Scientist: What surface does this nanobody cover? The target is a transport-associated protein from Burkholderiaceae, possibly just one domain of it.

Target sequence: MKYVRAACWWTASVLLALATSSAIAQEGNLSETAHSATSSSSIKARRLANRQLQKNVRRALIHTTGIYASGIAVRASNGVVTLQGWVPEQSQIALSTQVAEGVPGVTTVISQLIVRPVNQ

Starting binder: QVQLVESGGGLVQAGGSLRLSCAASGSISRIDTSGWYRQAPGKERELVAAIDKGGNTVYADSVKGRFTISRDNAKNTVYLQMNSLKPEDTAVYYCNFRDTYYYGYSTYGESYWGKGTPVTVSS

Computed backbone of the complex, before any changes:
């Protein structure tokens, strides 16, 4: 029959993850509290760095003559930049990846751009 | 492995010109794009210009009309002609070569960077 205990186990696992954070803090309160606070700060710092990298890459594209930046969406995660959307010419696919490559903090550029002529 | 050798930097007075060269050695038949970047003191590295294998070019807005990027495929060399130089152009200039692989809807590749050549533009 259905394993309601398995569903409760999954719910308890989620609550246990939160309780594990509390239990870790209780078992080694001074040390684990510091680690927990540091871990939360590290996550926020990574998210901020990713947003800043995304903004810096977009700014580089916007300030480059020859790139149709309006059609390009930029995503950044831990130094990996993904370019999505469209450009009006094939040459802009490779050239936009070159522009993004040079932005500080970029380790890898993945282009998923397509060519889409501007609808007149 | 691809190795890059930059040359042509130095000291020049404002209004003057310099020509930077970047020669690539090794197995480079797949190199798709090349570019020049610069990093001024106290600033982050920025694109100056890039060129693809077909000769299509892009330029940073700050150098458009003064700088010209060109490419000699037979010599595996990329050039940056810098005219009407300003003190604001003072920086270390880096060349970059990027190979590109296409797979499905995505492009992937590796970048190769030079060690940089300093350019100083005096007032």
């Amino acid at each position: 029959m259905k394993y309601v205990r398995a569903a409760c186990w999954w719910t308890a696992s989620v609550l246990l993850a939160l309780a594990t954070s509390s239990a870790i803090a209780q078992e080694g309160n001074l040390s684990e509290t510091a680690h927990s606070a540091t871990s939360s700060s590290s996550i926020k710092a990574r998210r901020l760095a990713n947003r800043q990298l995304q903004k810096n890459v977009r700014r580089a594209l916007i300030h480059t003559t020859g790139i149709y930046a309006s059609g390009i969406a930029v995503r950044a995660s831990n130094g990996v930049v993904t370019l999505q959307g469209w450009v009006p010419e094939q040459s802009q696919i490779a050239l936009s990846t070159q522009v993004a490559e040079g932005v500080p903090g970029v380790t890898t550029v993945i282009s998923q751009l397509i060519v889409r002529p501007v609808n007149q | 492995q691809v190795q890059l050798v930059e040359s042509g930097g130095g000291l020049v007075q404002a209004g003057g010109s310099l020509r930077l060269s970047c020669a690539a050695s090794g197995s480079i038949s797949r190199i798709d794009t090349s570019g020049w970047y610069r990093q001024a003191p106290g600033k982050e590295r920025e694109l100056v210009a890039a060129i693809d294998k077909g000769g299509n070019t892009v330029y940073a807005d700050s150098v458009k009309g003064r700088f010209t990027i060109s490419r000699d495929n037979a010599k595996n060399t990329v050039y940056l002609q810098m005219n009407s130089l300003k003190p604001e152009d003072t920086a270390v200039y880096y060349c970059n070569f990027r190979d590109t692989y296409y797979y499905g809807y995505s492009t992937y590749g590796e970048s190769y960077w030079g060690k940089g050549t300093p350019v100083t533009v005096s007032s």

Colleague: It covers a helix running through target S91, L95, Q98 and E101, the stretch from H63 to I67, and a strand at V109 to S111. Binder framework and CDR2 residues meet the H63 stretch, CDR3 follows the strand, and all three join CDR1 on the helix. Numbering is sequential along each chain, not an antibody scheme. Every structure and outcome here is computed, with no assay behind it. Each variant is compared with the reference, the best design so far.

Scientist: Would the binder substitution T100→S be worth keeping?

Colleague: Yes, predicted binding improves, so it becomes the reference. Neither side chain touches the target steadily from this CDR3 position. Binder R98 gains packing against target E101, so the benefit may be indirect.

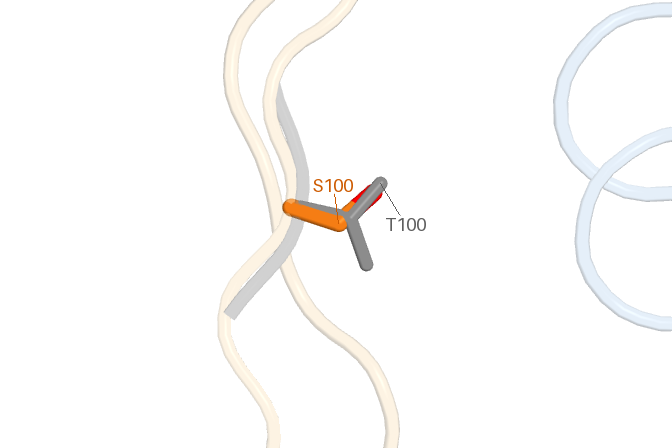
T100→S, with the old binder overlaid on the new pose and no target residue near enough to draw; close-ups show old side chains gray, new ones orange and target residues blue. These views use one predicted model apiece and draw its polar contacts as dashes; only those that persist from model to model count as bonds in the text.

Scientist: Does T33→I in CDR1 help, or is it a liability?

Colleague: It's a large predicted liability. The threonine rests against target A94 and Q98 and hydrogen-bonds to Q98, while the variant has no reliable placement. Isoleucine is bulkier and lacks the hydroxyl, and either difference could matter.

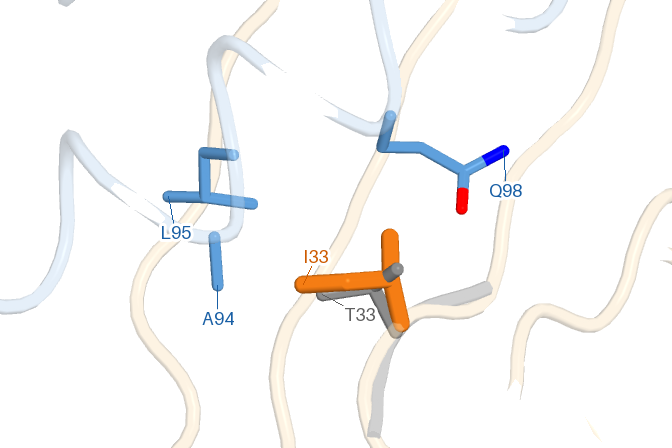
T33→I overlaid on the earlier pose, beside target A94, L95 and Q98.

Scientist: Is the version with N96→S, S106→N, T107→F and S111→H a better binder?

Colleague: No, it's predicted to be far poorer, and its position is uncertain. These CDR3 residues all make hydrogen bonds in the reference: N96 to target Q98, S106 to target Q112, T107 through its backbone to target S111, and binder S111 to target E101. With all changed together, no single substitution can be blamed.

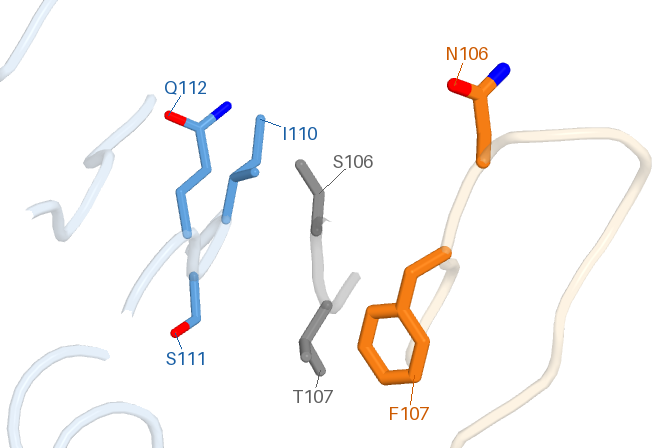
T107→F and S106→N overlaid on the earlier pose, beside target I110, S111 and Q112.

Scientist: Would T107→Y be worth adopting?

Colleague: Not especially; computed binding barely changes, and threonine stays. Tyrosine preserves the backbone bond and adds packing on target I93, A94, T97 and S111. Binder Y102 gains a hydrogen bond to target Q90, but binder R98 loses one to the target V109 backbone, perhaps cancelling the gains.

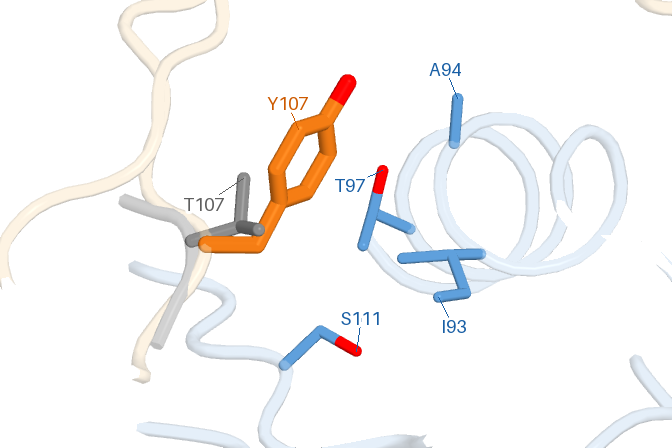
T107→Y with target I93, A94, T97 and S111.

Scientist: Do T57→R, T107→R and S111→D help or hurt?

Colleague: They hurt predicted binding badly, leaving no dependable pose. In the reference, CDR2's T57 grazes target L95, T107 pairs with the target strand, and binder S111 hydrogen-bonds to target E101. Aspartate could repel that glutamate, though the arginines may also contribute.

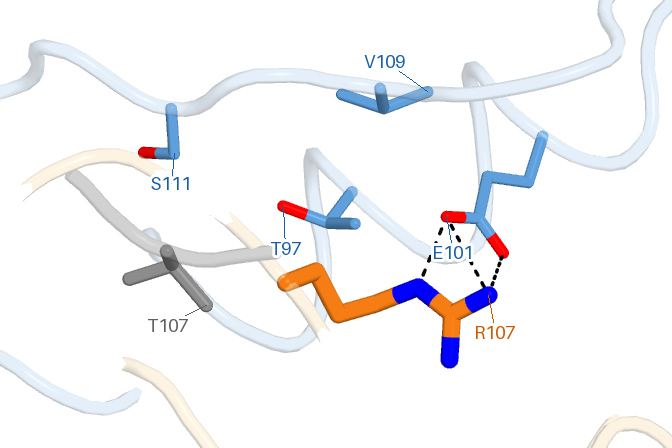
T107→R with target T97, E101, V109 and S111.

Scientist: Does T107→F alone make a better binder?

Colleague: No, a far poorer one in the prediction, with no convincing pose to retain the backbone bond to target S111. It could therefore account for the earlier variant containing it. Yet tyrosine, just a hydroxyl larger, is tolerated, and the contacts don't explain the difference.

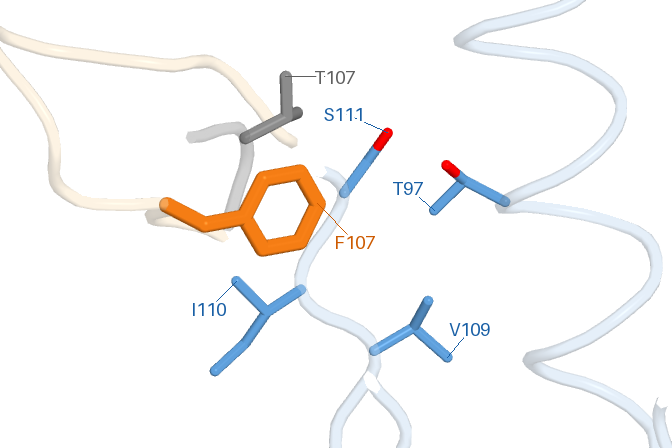
T107→F overlaid on the earlier pose, beside target T97, V109, I110 and S111.

Scientist: Would S34→D, D52→N and S106→L be worth keeping?

Colleague: No, predicted binding falls sharply, and the binder can't be placed with confidence. In the reference, S34 skims target Q98, D52 lies against target L95, and S106 hydrogen-bonds to target Q112. Leucine can't make that side-chain bond, and aspartate puts charge near Q98, but their effects aren't separated from the asparagine's.

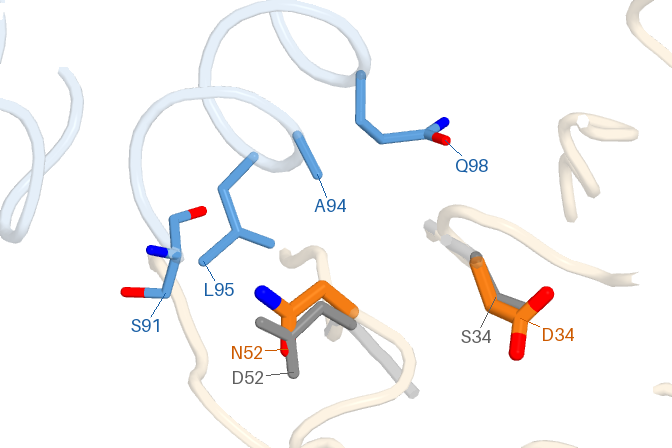
D52→N and S34→D overlaid on the earlier pose, beside target S91, A94, L95 and Q98.

Scientist: Is Y108→F in CDR3 an improvement or a liability?

Colleague: A liability, as modelled. Both rings sit against target I110. The tyrosine's hydroxyl seems to matter, although the contacts don't reveal why.

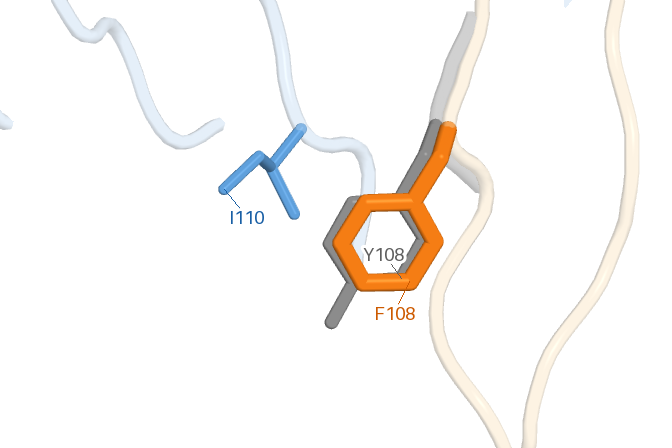
Y108→F beside target I110, with the old binder overlaid on the new pose.

Scientist: Is the D52→V version a better binder?

Colleague: No, it's expected to be much poorer. Valine keeps the contact with target L95 and adds S91, while binder Y102 bonds to target Q90. However, binder R45 loses its bond to the target G102 backbone, binder L47 its contact with target T64, and binder R98 its packing on target E101. A hydrophobic group looks suitable beside leucine, but this one apparently unsettles the wider fit.

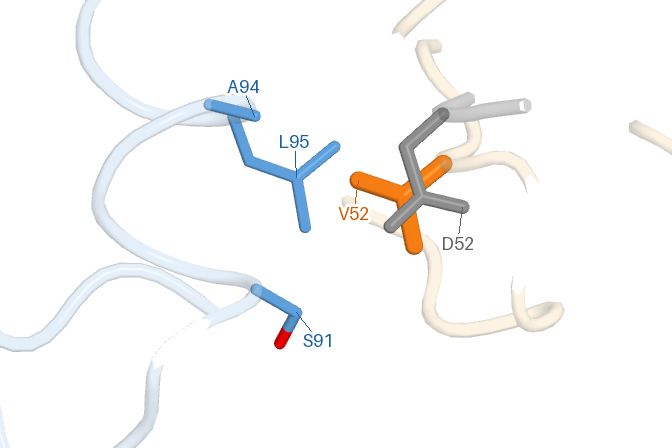
D52→V with target S91, A94 and L95.

Scientist: Would you adopt Y59→R, R98→H and Y108→W?

Colleague: No, computed binding declines steeply, with no trustworthy pose. In the reference, Y59 pairs backbones with target T65, and Y108 leans on target I110. Binder R98 packs against target T97, forms a salt bridge with E101 and bonds to the V109 backbone. Shorter, mostly uncharged histidine is unlikely to replace it, though any of the substitutions could be responsible.

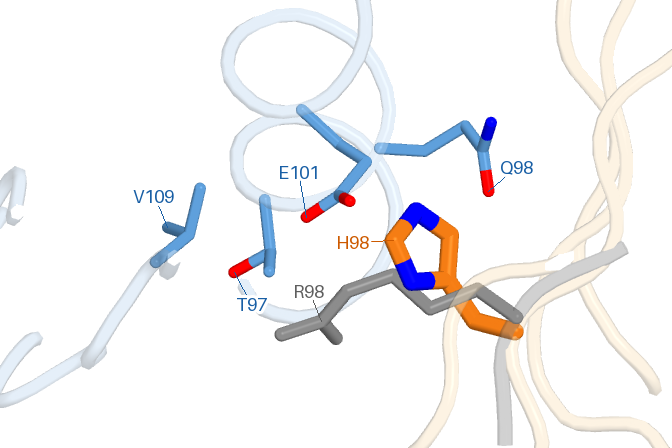
R98→H overlaid on the earlier pose, beside target T97, Q98, E101 and V109.

Scientist: Do T33→S, T57→A and Y105→G improve binding or weaken it?

Colleague: They improve predicted binding, and all enter the reference. Serine keeps the hydrogen bond and packing with target Q98 but lets go of A94. Alanine drops the faint contact with target L95, and glycine, like the tyrosine, only brushes target S111 and Q112. Binder R98 also loses its packing on target E101. The contacts don't explain the gain, and no substitution earns individual credit.

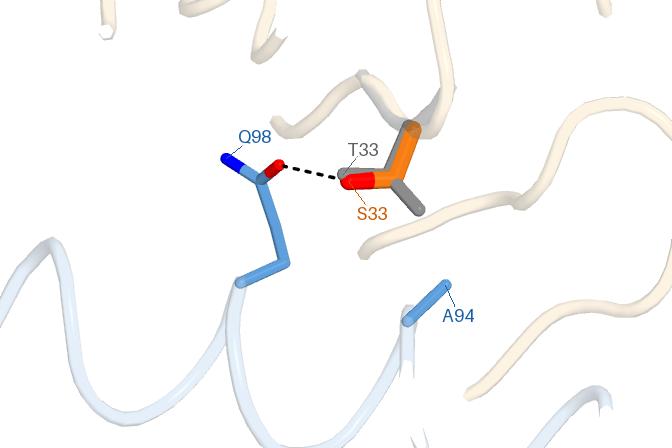
T33→S beside target A94 and Q98, with the old binder overlaid on the new pose.

Scientist: Does S33→N make a better binder than that reference?

Colleague: No, it's predicted to be far poorer. Asparagine retains serine's interactions with target Q98, packs against A94 and bonds to its backbone. Those additions don't explain a decline; perhaps the larger amide fits awkwardly against the helix.

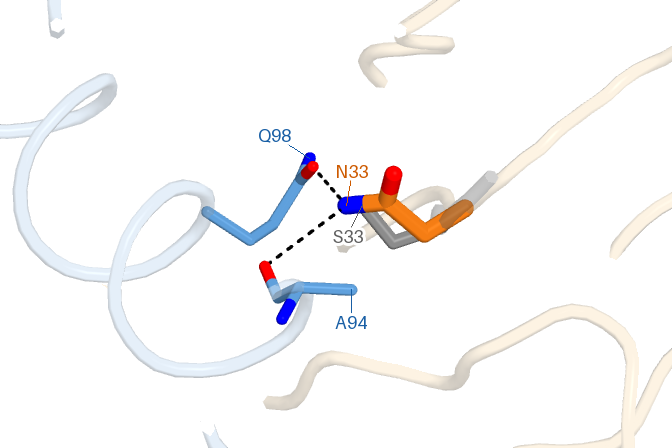
S33→N with target A94 and Q98.

Scientist: Would Y59→W in CDR2 be worth keeping?

Colleague: Not particularly; modelled binding is about the same, so tyrosine remains. Both residues bond to target T65 through the backbone, which probably explains why the choice of ring matters little.

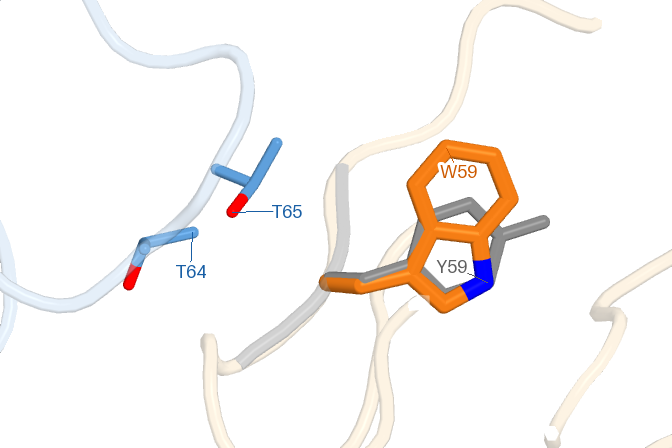
Y59→W with target T64 and T65.

Scientist: Are Y59→S, R98→I, Y101→H and Y103→K a help or a liability?

Colleague: A severe predicted liability, and the pose shifts. Position 59 loses its bond to target T65. Isoleucine touches target G85 in place of arginine's contacts with T97, E101 and V109. Binder E44 leaves target P104, and binder S111 leaves target E101. CDR3 positions 101 and 103 have no steady contact before or after. The lost salt bridge is a plausible cause, but isn't isolated.

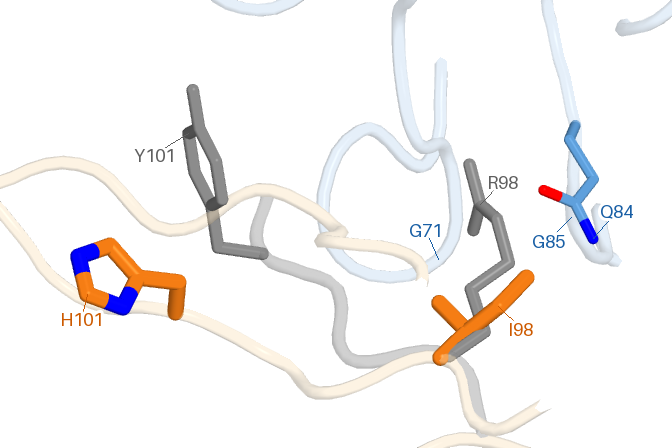
R98→I and Y101→H with target G71, Q84 and G85, the old binder overlaid on the new pose.

Scientist: Is the S33→D version a better binder?

Colleague: No, it's computed to be much worse. The binder moves, and aspartate forms a salt bridge with target R47 in place of serine's contacts with Q98. Binder R98 loses target T97 and V109 too. Together with isoleucine and asparagine, this suggests position 33 needs a small, neutral hydroxyl side chain.

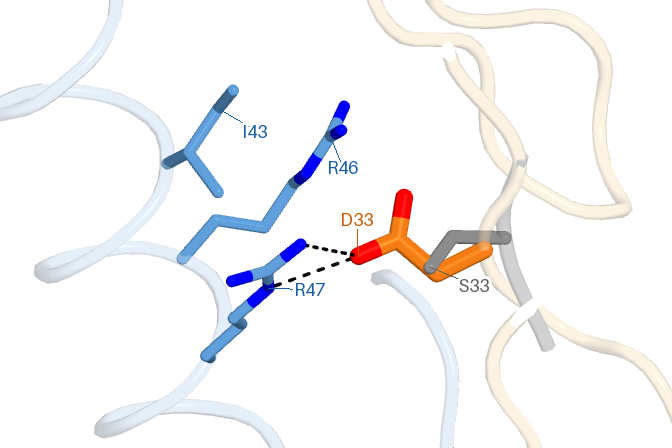
S33→D with target I43, R46 and R47, the old binder overlaid on the new pose.

Scientist: Would I51→M in CDR2 be worth adopting?

Colleague: Not really; predicted binding hardly moves, and isoleucine stays. Either side chain only grazes target L95. Binder S33 gains a backbone hydrogen bond to target Q98, without an evident benefit.

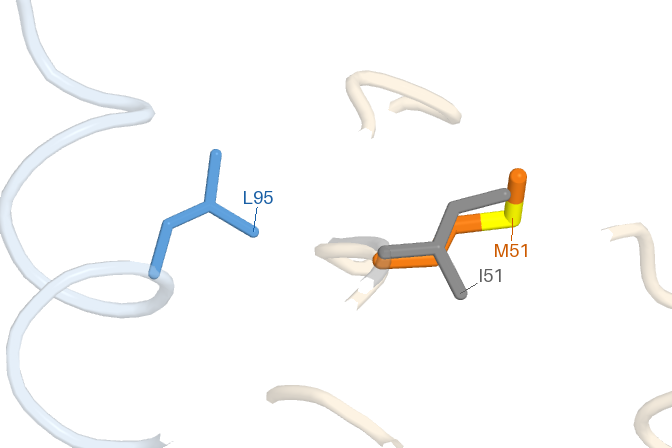
I51→M with target L95.

Scientist: Do R30→N, D32→E, Y103→S and E110→K help or hurt?

Colleague: They help predicted binding, and this variant becomes the reference. Positions 30 and 103 still lack steady contacts, and 32 still skims target A94. Lysine gives up the glutamate's contact with target R5. Meanwhile, binder S34 gains a backbone bond to target Q98, and binder R98 bonds to T97 and packs on E101 again. The group may seat the binder better on the helix, but individual contributions are unknown.

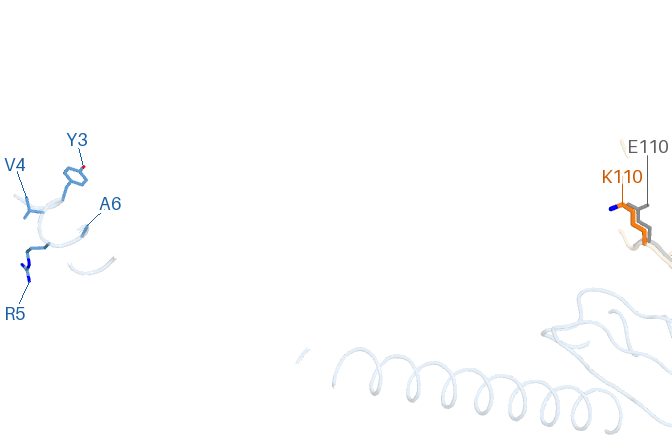
E110→K with target Y3, V4, R5 and A6.

Scientist: Is the version with I51→L, N96→Y and G105→V a better binder?

Colleague: No, it's predicted to be far poorer. Positions 51 and 105 keep their marginal contacts. Tyrosine trades asparagine's bond to target Q98 for packing there and a bond to E101. Binder Y37 likewise swaps a bond to Q98 for packing, and S33 stops packing on it. At target T65, binder V58 gains contact while D61 loses a bond. The ring may disrupt the polar network around Q98, though it isn't tested alone.

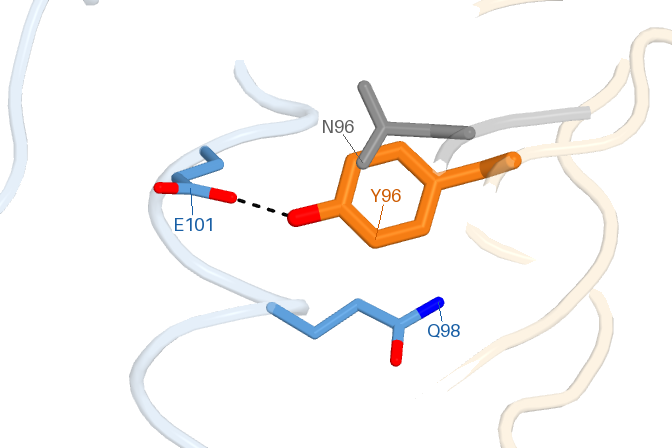
N96→Y with target Q98 and E101.

Scientist: Which design is best overall, and what does this target want?

Colleague: The best carries R30→N, D32→E, T33→S, T57→A, T100→S, Y103→S, Y105→G and E110→K. Its predicted binding is far better than the start's, with a confidently modelled interface.

Final binder: QVQLVESGGGLVQAGGSLRLSCAASGSISNIESSGWYRQAPGKERELVAAIDKGGNAVYADSVKGRFTISRDNAKNTVYLQMNSLKPEDTAVYYCNFRDSYYSGGSTYGKSYWGKGTPVTVSS

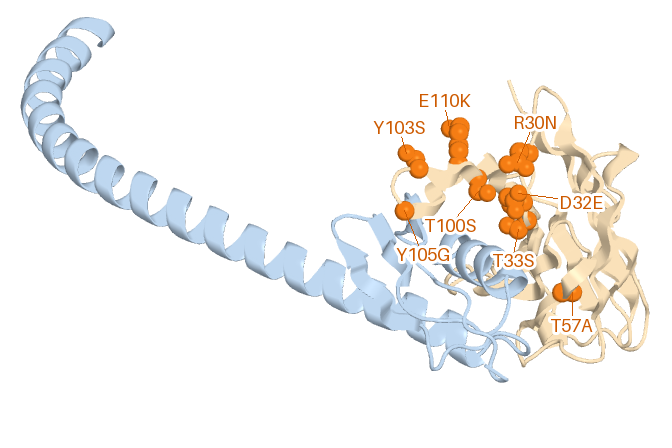
The final complex, with the target pale blue, the binder pale orange and side chains that differ from the start as orange spheres.

Colleague: The predictions favor a polar network around target Q98: a small hydroxyl at binder 33, the backbone of S34, and hydrogen bonds from Y37 and N96. Target E101 is served by binder R98's positive charge and binder S111's hydroxyl, although these and N96 change only in groups. Backbone pairing from binder 59 and 107 holds target T65 and S111, with tryptophan tolerated at 59 and tyrosine at 107. Binder S106 bonds to target Q112, tyrosine is preferred at 108 against target I110, and aspartate beats valine at 52 beside target L95. Binder L47, V58 and D61 cover the stretch around target T64, but their alternatives are untested.

The modelled gains come mostly with substitutions at the margins that leave this core intact. The predictions argue against larger or charged residues at binder 33, valine at 52, phenylalanine at 107 or 108, and combinations that disturb the bonds to target Q98 and E101, even when they add contacts.